Antibody Fv design against an ArsC family reductase

Target, an ArsC family reductase from Gammaproteobacteria: MTVKIFGIKNCDTMKKAFKFFEQHNIDFEFHDYKKQGLSEALAQEFIAHIPLETLVNKRGTTWRKLDDAIKDRLSTDNAAALMIENTSVIKRPIVLNKGQYLVGFNLGDYEKEFC

Starting Fv: VH: EVQLVESGGGLVQPGGSLRLSCAASGFTINVYTMNWVRQAPGKGLEWVGEIGSIVRFDTTHYAESVKGRFTISRDDSKNSLYLQMNSLKTEDTAVYYCARIFKYLDSGSDSEAGRDPWGQGTTVTVSS VL: DIVMTQTPLSLSVTPGQPASISCKSSQSLLDSDGNNLLNWVLQKPGQSPQRLIYEASNRASGVPDRFSGSGSGTDFTLKISRVEAEDVGVYYCMQILKGITFGQGTKLEIK

In silico complex, binder last:
């Protein structure tokens, strides 16, 4: 099955992932949150397979701009609403290959999975 | 498919009360800000109020013309939105719509059909 | 409160001719990211409103490309390049920056 990569096109870690796939002739499907948004089904899929502390990028400016009340109450019950409203809060890239999720770009992990 | 269906409209006397319902299907109602909008006979659209998503702590806001008289609530287990209308006035006579209107969209996507779905409306008539 | 003013309030157009509707807001509708939080909706006779344009210039899914939106800040325009019989109805601009406010509506009729 085709590799799926999720994120926002103009991001350093996304560019690294695209470059890796191109250099290794790996076919992939790109889900661009800015063009396609994030469905409830996809948000729940991420929550089910990716630990919340890994899924939400708490070191980015999108997270830092949120009200403290929102940050203090983040849980699996409200994470889908947060991510749908603020797709930039989602850790990038997310890569799905053969039912397995890779979160963030790590060259060693990519070489192990794809090479 | 995404749908909103209003019900509960009818004839009521001034000073009376009425509760409108809006059943949502095809999406989870508490994930989005939900709105009530009304239209008096022969008039334009008028926003009534909103209830925020669970990430916004279900915070409500109301138009000045209804503040203190109308209350918006949501029942997540029934995937339904409600408008409790008290102290009704003849000026409240209108078709009432529920609507999902995106406010804090992080993307400009047009891929989800009817990203701002509206119901068909339910008629409220306030007269002696 | 943000006041939305539409002109004209009524428009009678020969089929195939263009139409243009102006919407002005009492305050800028730009959010902190530079997006114009202005939508256009159409209410066809006997129907509920439906979205035509979001963020001032983006067509909603299924909307023909003869519809276009433009403008920024306080001044916005909806254009129909060639009016068709199915375009009859009332057009509203709406701001979504601070609460929601509708313009008065513009009734489009076929001459």
């Amino acid at each position: 099955m085709t590799v799926k990569i999720f994120g926002i096109k103009n991001c350093d870690t996304m560019k690294k992932a695209f470059k890796f796939f191109e250099q290794h002739n790996i076919d992939f499907e790109f889900h661009d949150y800015k063009k396609q948004g994030l469905s409830e089904a996809l948000a729940q899929e991420f929550i089910a397979h990716i630990p919340l502390e890994t899924l939400v990028n708490k070191r980015g400016t999108t997270w830092r701009k949120l009200d403290d009340a929102i940050k203090d109450r983040l849980s699996t019950d409200n994470a889908a609403a947060l991510m749908i409203e603020n797709t930039s809060v989602i850790k990038r890239p997310i890569v799905l290959n053969k039912g397995q999720y890779l979160v963030g770009f790590n060259l060693g992990d990519y070489e192990k999975e794809f090479c | 498919e995404v749908q909103l269906v209003e019900s509960g409209g009818g004839l009521v006397q001034p000073g009376g009360s009425l509760r409108l319902s809006c059943a949502a299907s095809g999406f989870t109602i508490n994930v989005y800000t939900m709105n009530w909008v009304r239209q008096a006979p022969g008039k334009g659209l008028e926003w009534v109020g909103e209830i925020g998503s669970i990430v916004r702590f279900d915070t409500t806001h109301y138009a000045e013309s209804v503040k203190g008289r109308f209350t918006i609530s949501r029942d997540d287990s029934k995937n339904s939105l409600y408008l409790q209308m008290n102290s009704l006035k003849t000026e409240d006579t209108a078709v009432y719509y529920c609507a999902r209107i995106f406010k804090y969209l992080d993307s400009g996507s047009d891929s989800e059909a009817g990203r701002d779905p509206w119901g068909q409306g339910t008629t409220v008539t306030v007269s002696s | 409160d943000i006041v939305m003013t539409q002109t004209p309030l009524s428009l009678s157009v020969t089929p195939g001719q263009p139409a243009s509707i102006s919407c002005k807001s009492s305050q800028s509708l730009l959010d902190s990211d530079g997006n114009n939080l202005l939508n256009w909706v159409l209410q066809k006779p006997g129907q509920s409103p439906q979205r035509l344009i979001y963020e001032a210039s983006n067509r909603a899914s299924g909307v023909p490309d003869r519809f276009s939106g433009s403008g920024s800040g306080t001044d916005f325009t909806l254009k129909i390049s060639r009016v068709e019989a199915e375009d009859v109805g009332v057009y509203y601009c709406m701001q979504i920056l601070k609460g929601i406010t509708f313009g008065q509506g513009t009734k489009l009729e076929i001459k």

The site was largely helical. Heavy-chain T28 and Y32 in CDR-H1 hydrogen-bonded to target E40. In CDR-H2, heavy-chain I54, V55 and F57 covered target A69, I70, R73, N78, A81 and L82, while heavy-chain R56 paired with target E85. Heavy-chain D106 in CDR-H3 formed a salt bridge with target K34.

Numbering is sequential along each chain and follows no antibody scheme. All structures and binding changes came from a model's predictions for each variant, and none was measured.

1. Heavy-chain T28R and F57Y together were predicted to be strongly deleterious. In the parent sequence, T28 hydrogen-bonded to target E40 and F57 lay against target A69, I70 and R73. The candidate could not be placed reliably, so its contacts were unknown. Arginine may have been too long to stand in for threonine despite its complementary charge, but the added tyrosine hydroxyl could also have been responsible.

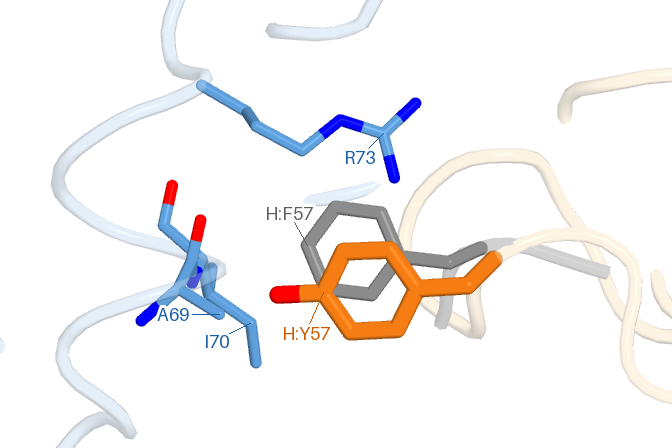
Heavy-chain F57Y is shown beside target A69, I70 and R73, with the old side chain gray, the new one orange and target residues blue. Only one of the repeated predictions is pictured each time, with dashes for its possible hydrogen bonds; the description keeps to bonds found in a majority of the models.

2. With heavy-chain T28V and I54T, predicted affinity was much lower. Valine removed the hydroxyl available to target E40, while threonine put a smaller, more polar group where isoleucine had rested on target N78. No dependable binding arrangement emerged, and either loss could have mattered.

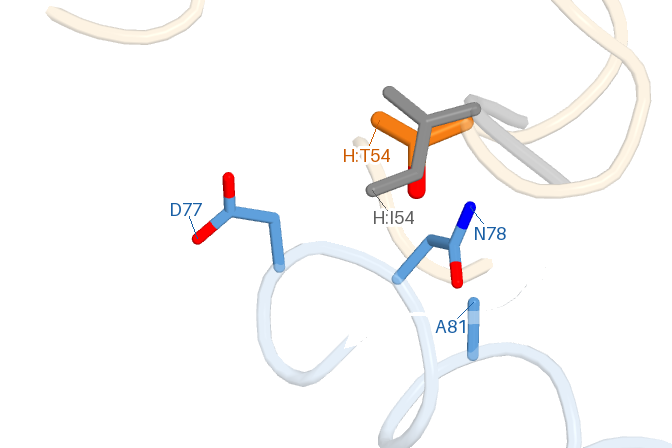
Heavy-chain I54T is shown with target D77, N78 and A81.

3. Heavy-chain R56Y and L105A were predicted to be beneficial. Position 56 gave up its salt bridge to target E85, and the tyrosine instead packed against target I70 and hydrogen-bonded to target N86. In CDR-H3, A105 grazed target T87, whereas leucine had made no consistent contact. Heavy-chain T33 gained hydrogen bonds to target E85, and light-chain D33 gained one to target T61, while heavy-chain V31, D106 and S111 each lost a contact. Tyrosine's ring and hydroxyl plausibly suited this mixed nonpolar and polar patch, although neither replacement was tested alone. Both entered the parent sequence.

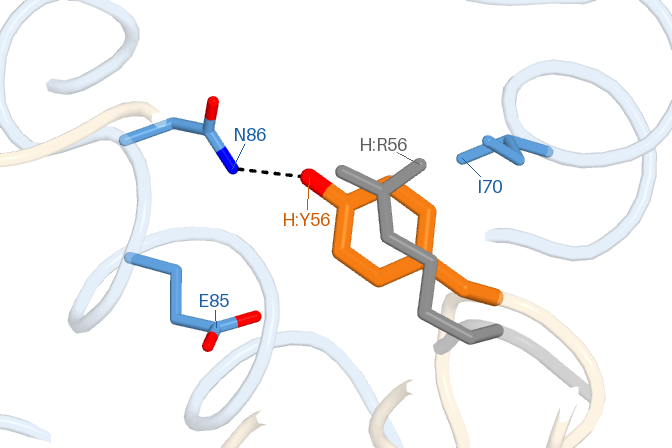
Heavy-chain R56Y is shown with target I70, E85 and N86.

4. Heavy-chain F102T, in CDR-H3, lowered predicted affinity sharply. Phenylalanine had only brushed target I84, and threonine made no lasting contact. So small a contact hardly explained the loss; the ring may also have supported the loop's shape.

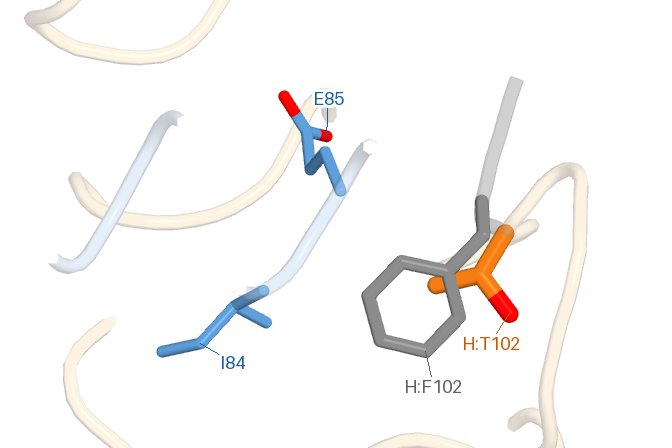
Heavy-chain F102T is shown with target I84 and E85.

5. Combining heavy-chain F102W and S107D was predicted to be strongly deleterious. The original residues had lightly touched the target, F102 at I84 and S107 at G37 and L38, and the new complex was too uncertain to interpret. Tryptophan may have been too bulky, or aspartate's charge poorly accommodated beside that target loop.

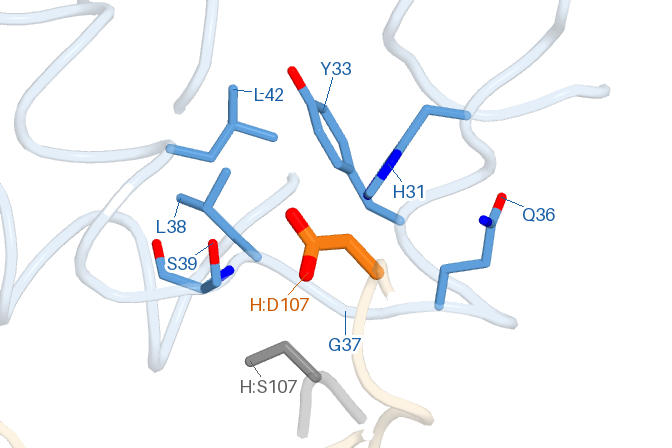
Heavy-chain S107D is laid onto the earlier design's pose, near target Q36, G37, L38 and S39.

6. The candidate with heavy-chain F27N and F102I had far lower predicted affinity. Position 27 in CDR-H1 stayed in marginal contact with target E40, while position 102 lost its touch on target I84. Added packing by heavy-chain V31 on target E40 and heavy-chain Y104 on target E85 did not compensate. This fitted a need for phenylalanine's shape at 102, though removing the ring at 27 could have disturbed CDR-H1 too.

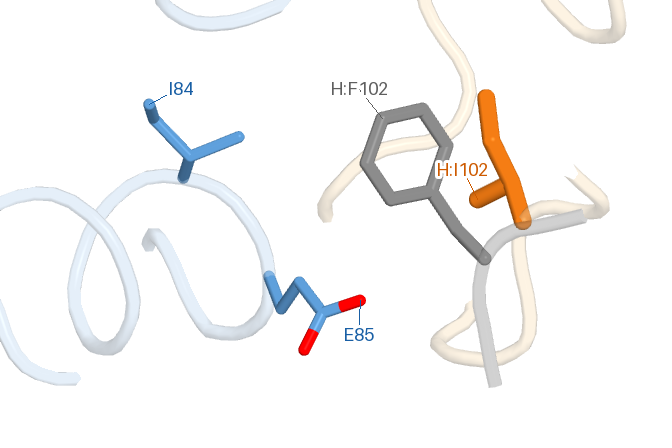
Heavy-chain F102I is shown with target I84 and E85.

7. Heavy-chain T33P and D110G were predicted to be neutral. Proline, lacking both a hydroxyl and a backbone NH, exchanged threonine's hydrogen bonds to target E85 for packing, and G110 lost a faint contact with target S39. Heavy-chain Y56 and A105 gained packing on target E85 and K35 respectively, while heavy-chain Y32 lost packing on target E40 and light-chain D33 lost its bond to target T61. These changes may have cancelled out, and the parent sequence was kept.

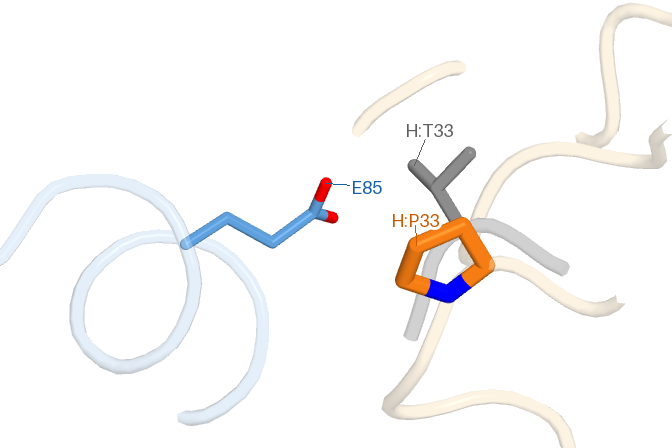
Heavy-chain T33P is shown with target E85.

8. Light-chain D33E, in CDR-L1, left predicted affinity essentially unchanged. Aspartate had hydrogen-bonded to target T61 and T62, and the longer glutamate bonded to target T62 and S88. This cluster of hydroxyls apparently accommodated either acid. The replacement was not retained.

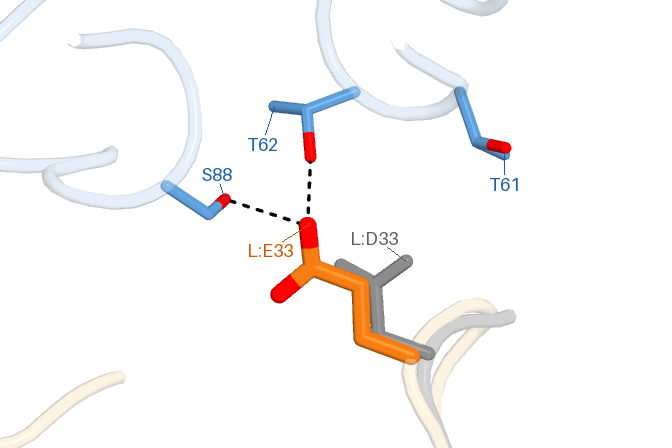
Light-chain D33E is shown with target T61, T62 and S88.

9. For heavy-chain D106S with A113T, the prediction was neutral. In the parent sequence, D106 by now only skimmed target Y33, K34 and T87. Serine packed against target K34 and hydrogen-bonded to its backbone, while light-chain D33 lost its bond to target T61. Heavy-chain position 113 had no stable contact before or after. The charge at 106 thus seemed dispensable, but neither replacement was kept.

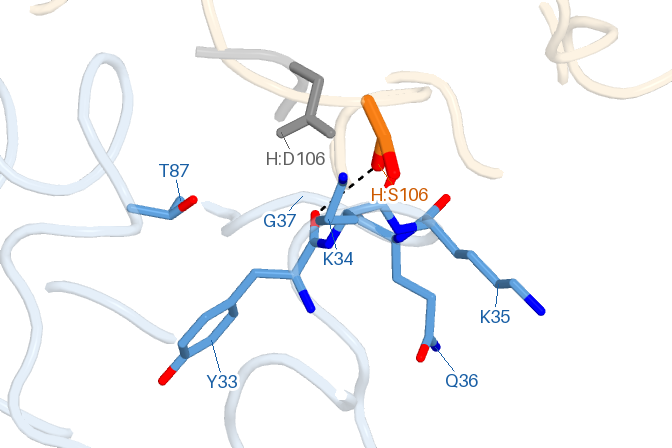
Heavy-chain D106S is shown with target Y33 through G37 and T87.

10. Heavy-chain Y32R and D106E gave much lower predicted affinity. Y32 had hydrogen-bonded to target E40 and packed against target E40 and I84, whereas D106 had made only glancing contacts. The candidate had no trustworthy docked position. Losing the aromatic ring was a plausible cause, although the longer acid at 106 could not be excluded.

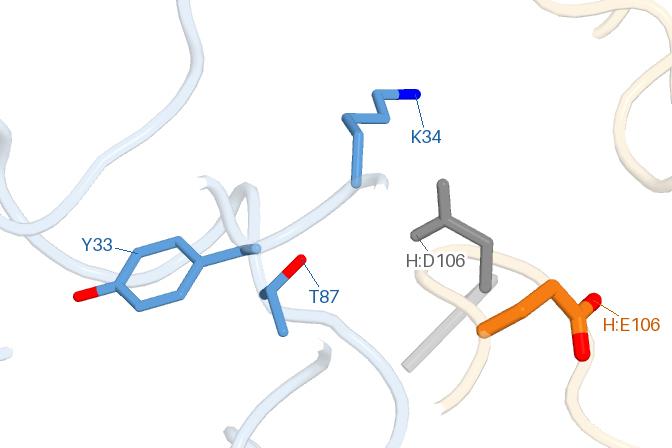
Heavy-chain D106E is laid onto the earlier design's pose, near target Y33, K34 and T87.

11. Heavy-chain Y104K and G108R were predicted to be neutral overall. Lysine packed against target E85, where tyrosine had grazed target E85 and N86. Position 108 moved its slight contacts from target G37 and L38 to target Y33 and K34. Neither new charge formed a salt bridge. Gains by heavy-chain Y56 at target E85 and heavy-chain D106 at target T87 and S88 perhaps offset hydrogen bonds lost by heavy-chain T33 and light-chain D33. The parent sequence stood.

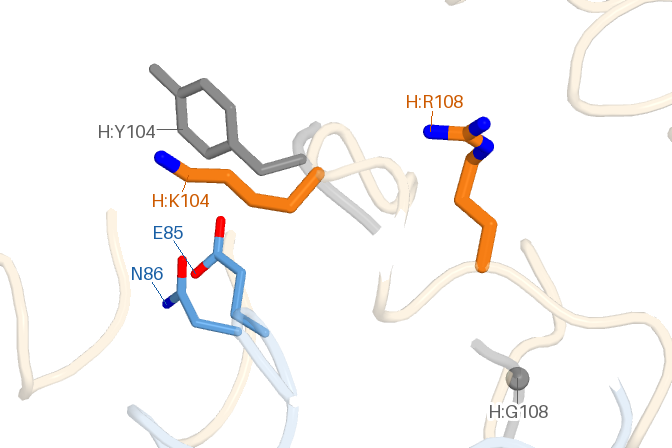
Heavy-chain G108R and Y104K are shown with target E85 and N86, the old binder laid onto the new pose.

12. Heavy-chain F102P with S107G was predicted to be deleterious. Proline lost phenylalanine's light contact with target I84, while glycine skimmed target Q36 through S39, a longer stretch than serine had touched. A new hydrogen bond from heavy-chain S53 to target E85 was not enough to compensate. Earlier candidates cast suspicion on position 102, but this pair could not separate the two effects.

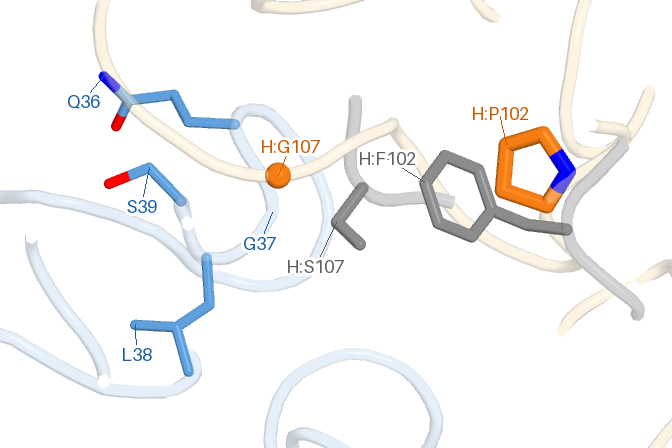
Heavy-chain S107G and F102P are shown with target Q36 through S39, the old binder laid onto the new pose.

13. With heavy-chain S107G alone, predicted affinity was higher. Serine had brushed target G37 and L38, and glycine brushed only G37, so the contacts did not explain the gain. Glycine may have eased the CDR-H3 backbone into a more suitable conformation. The replacement joined the parent sequence, and it implicated F102P in the preceding loss.

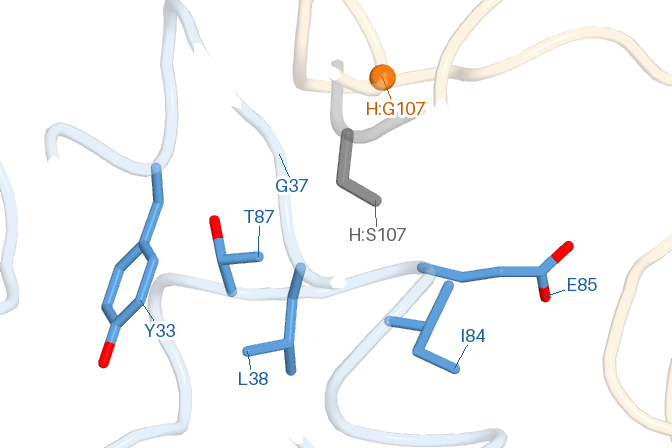
Heavy-chain S107G is shown with target Y33, G37, L38, I84, E85 and T87.

14. Heavy-chain Y104G and light-chain S32D were predicted to be beneficial. Light-chain D32 turned a marginal contact with target K65 into a salt bridge, while heavy-chain G104 shed tyrosine's loose contacts with target K34, K65, E85 and N86. The Fv shifted: heavy-chain A105 settled against target K35 and Q36, light-chain N35 hydrogen-bonded to target K34, and heavy-chain Y32 lost its hydrogen bond to target E40. Charge pairing and reduced bulk could both have contributed, and both replacements were kept.

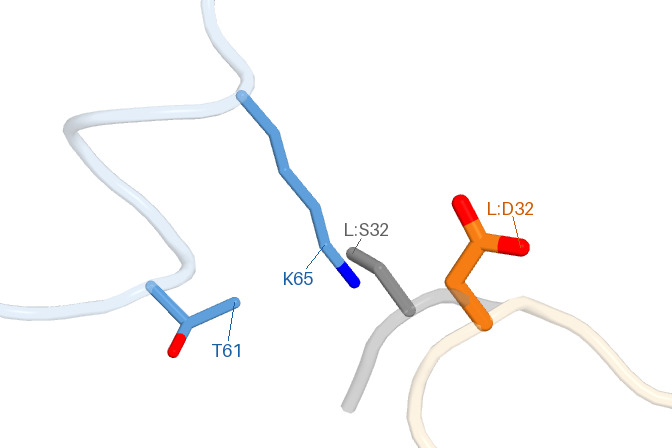
Light-chain S32D is shown with target T61 and K65.

The best design carried heavy-chain R56Y, Y104G, L105A and S107G with light-chain S32D. Its interface was modelled with confidence, and its predicted affinity was far higher than that of the starting Fv.

Final Fv: VH: EVQLVESGGGLVQPGGSLRLSCAASGFTINVYTMNWVRQAPGKGLEWVGEIGSIVYFDTTHYAESVKGRFTISRDDSKNSLYLQMNSLKTEDTAVYYCARIFKGADGGSDSEAGRDPWGQGTTVTVSS VL: DIVMTQTPLSLSVTPGQPASISCKSSQSLLDDDGNNLLNWVLQKPGQSPQRLIYEASNRASGVPDRFSGSGSGTDFTLKISRVEAEDVGVYYCMQILKGITFGQGTKLEIK

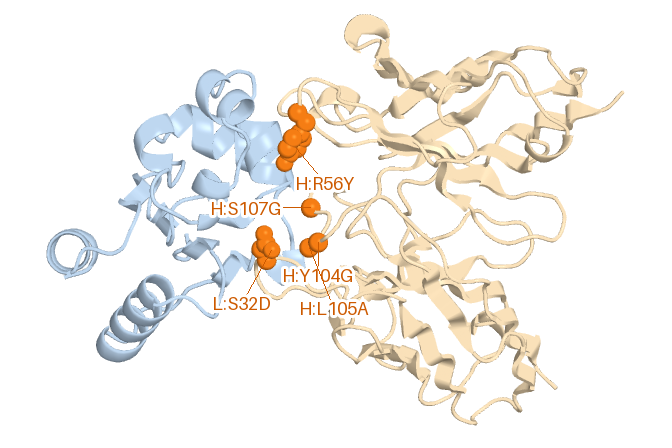
The whole final complex is shown with the target pale blue, the binder pale orange and side chains that differ from the start as orange spheres.

The predictions favored small hydrogen-bonding residues facing the target's glutamates, with heavy-chain T28 at target E40 and heavy-chain T33 at target E85, although proline at 33 was tolerated in one pair. Aromatic and nonpolar side chains carried the packing: heavy-chain Y32 and F102 at target I84, heavy-chain V31, I54 and V55 across target N78, A81 and L82, and heavy-chain Y56 and F57 around target I70, with Y56 also bonding to target N86. In CDR-H3, the predictions favored small residues at heavy-chain 104, 105 and 107, though only G107 was tested alone. The target's lysines were met by acidic and polar groups: light-chain D32 at target K65, light-chain E55 and N35 at target K34, and light-chain framework Y54 at the backbone of target K34 and K35.

The clearest change to avoid was replacing heavy-chain F102, since every candidate that did so had lower predicted affinity. On the weaker evidence of paired replacements, the predictions also disfavored altering heavy-chain T28 or Y32, even to offer target E40 an arginine.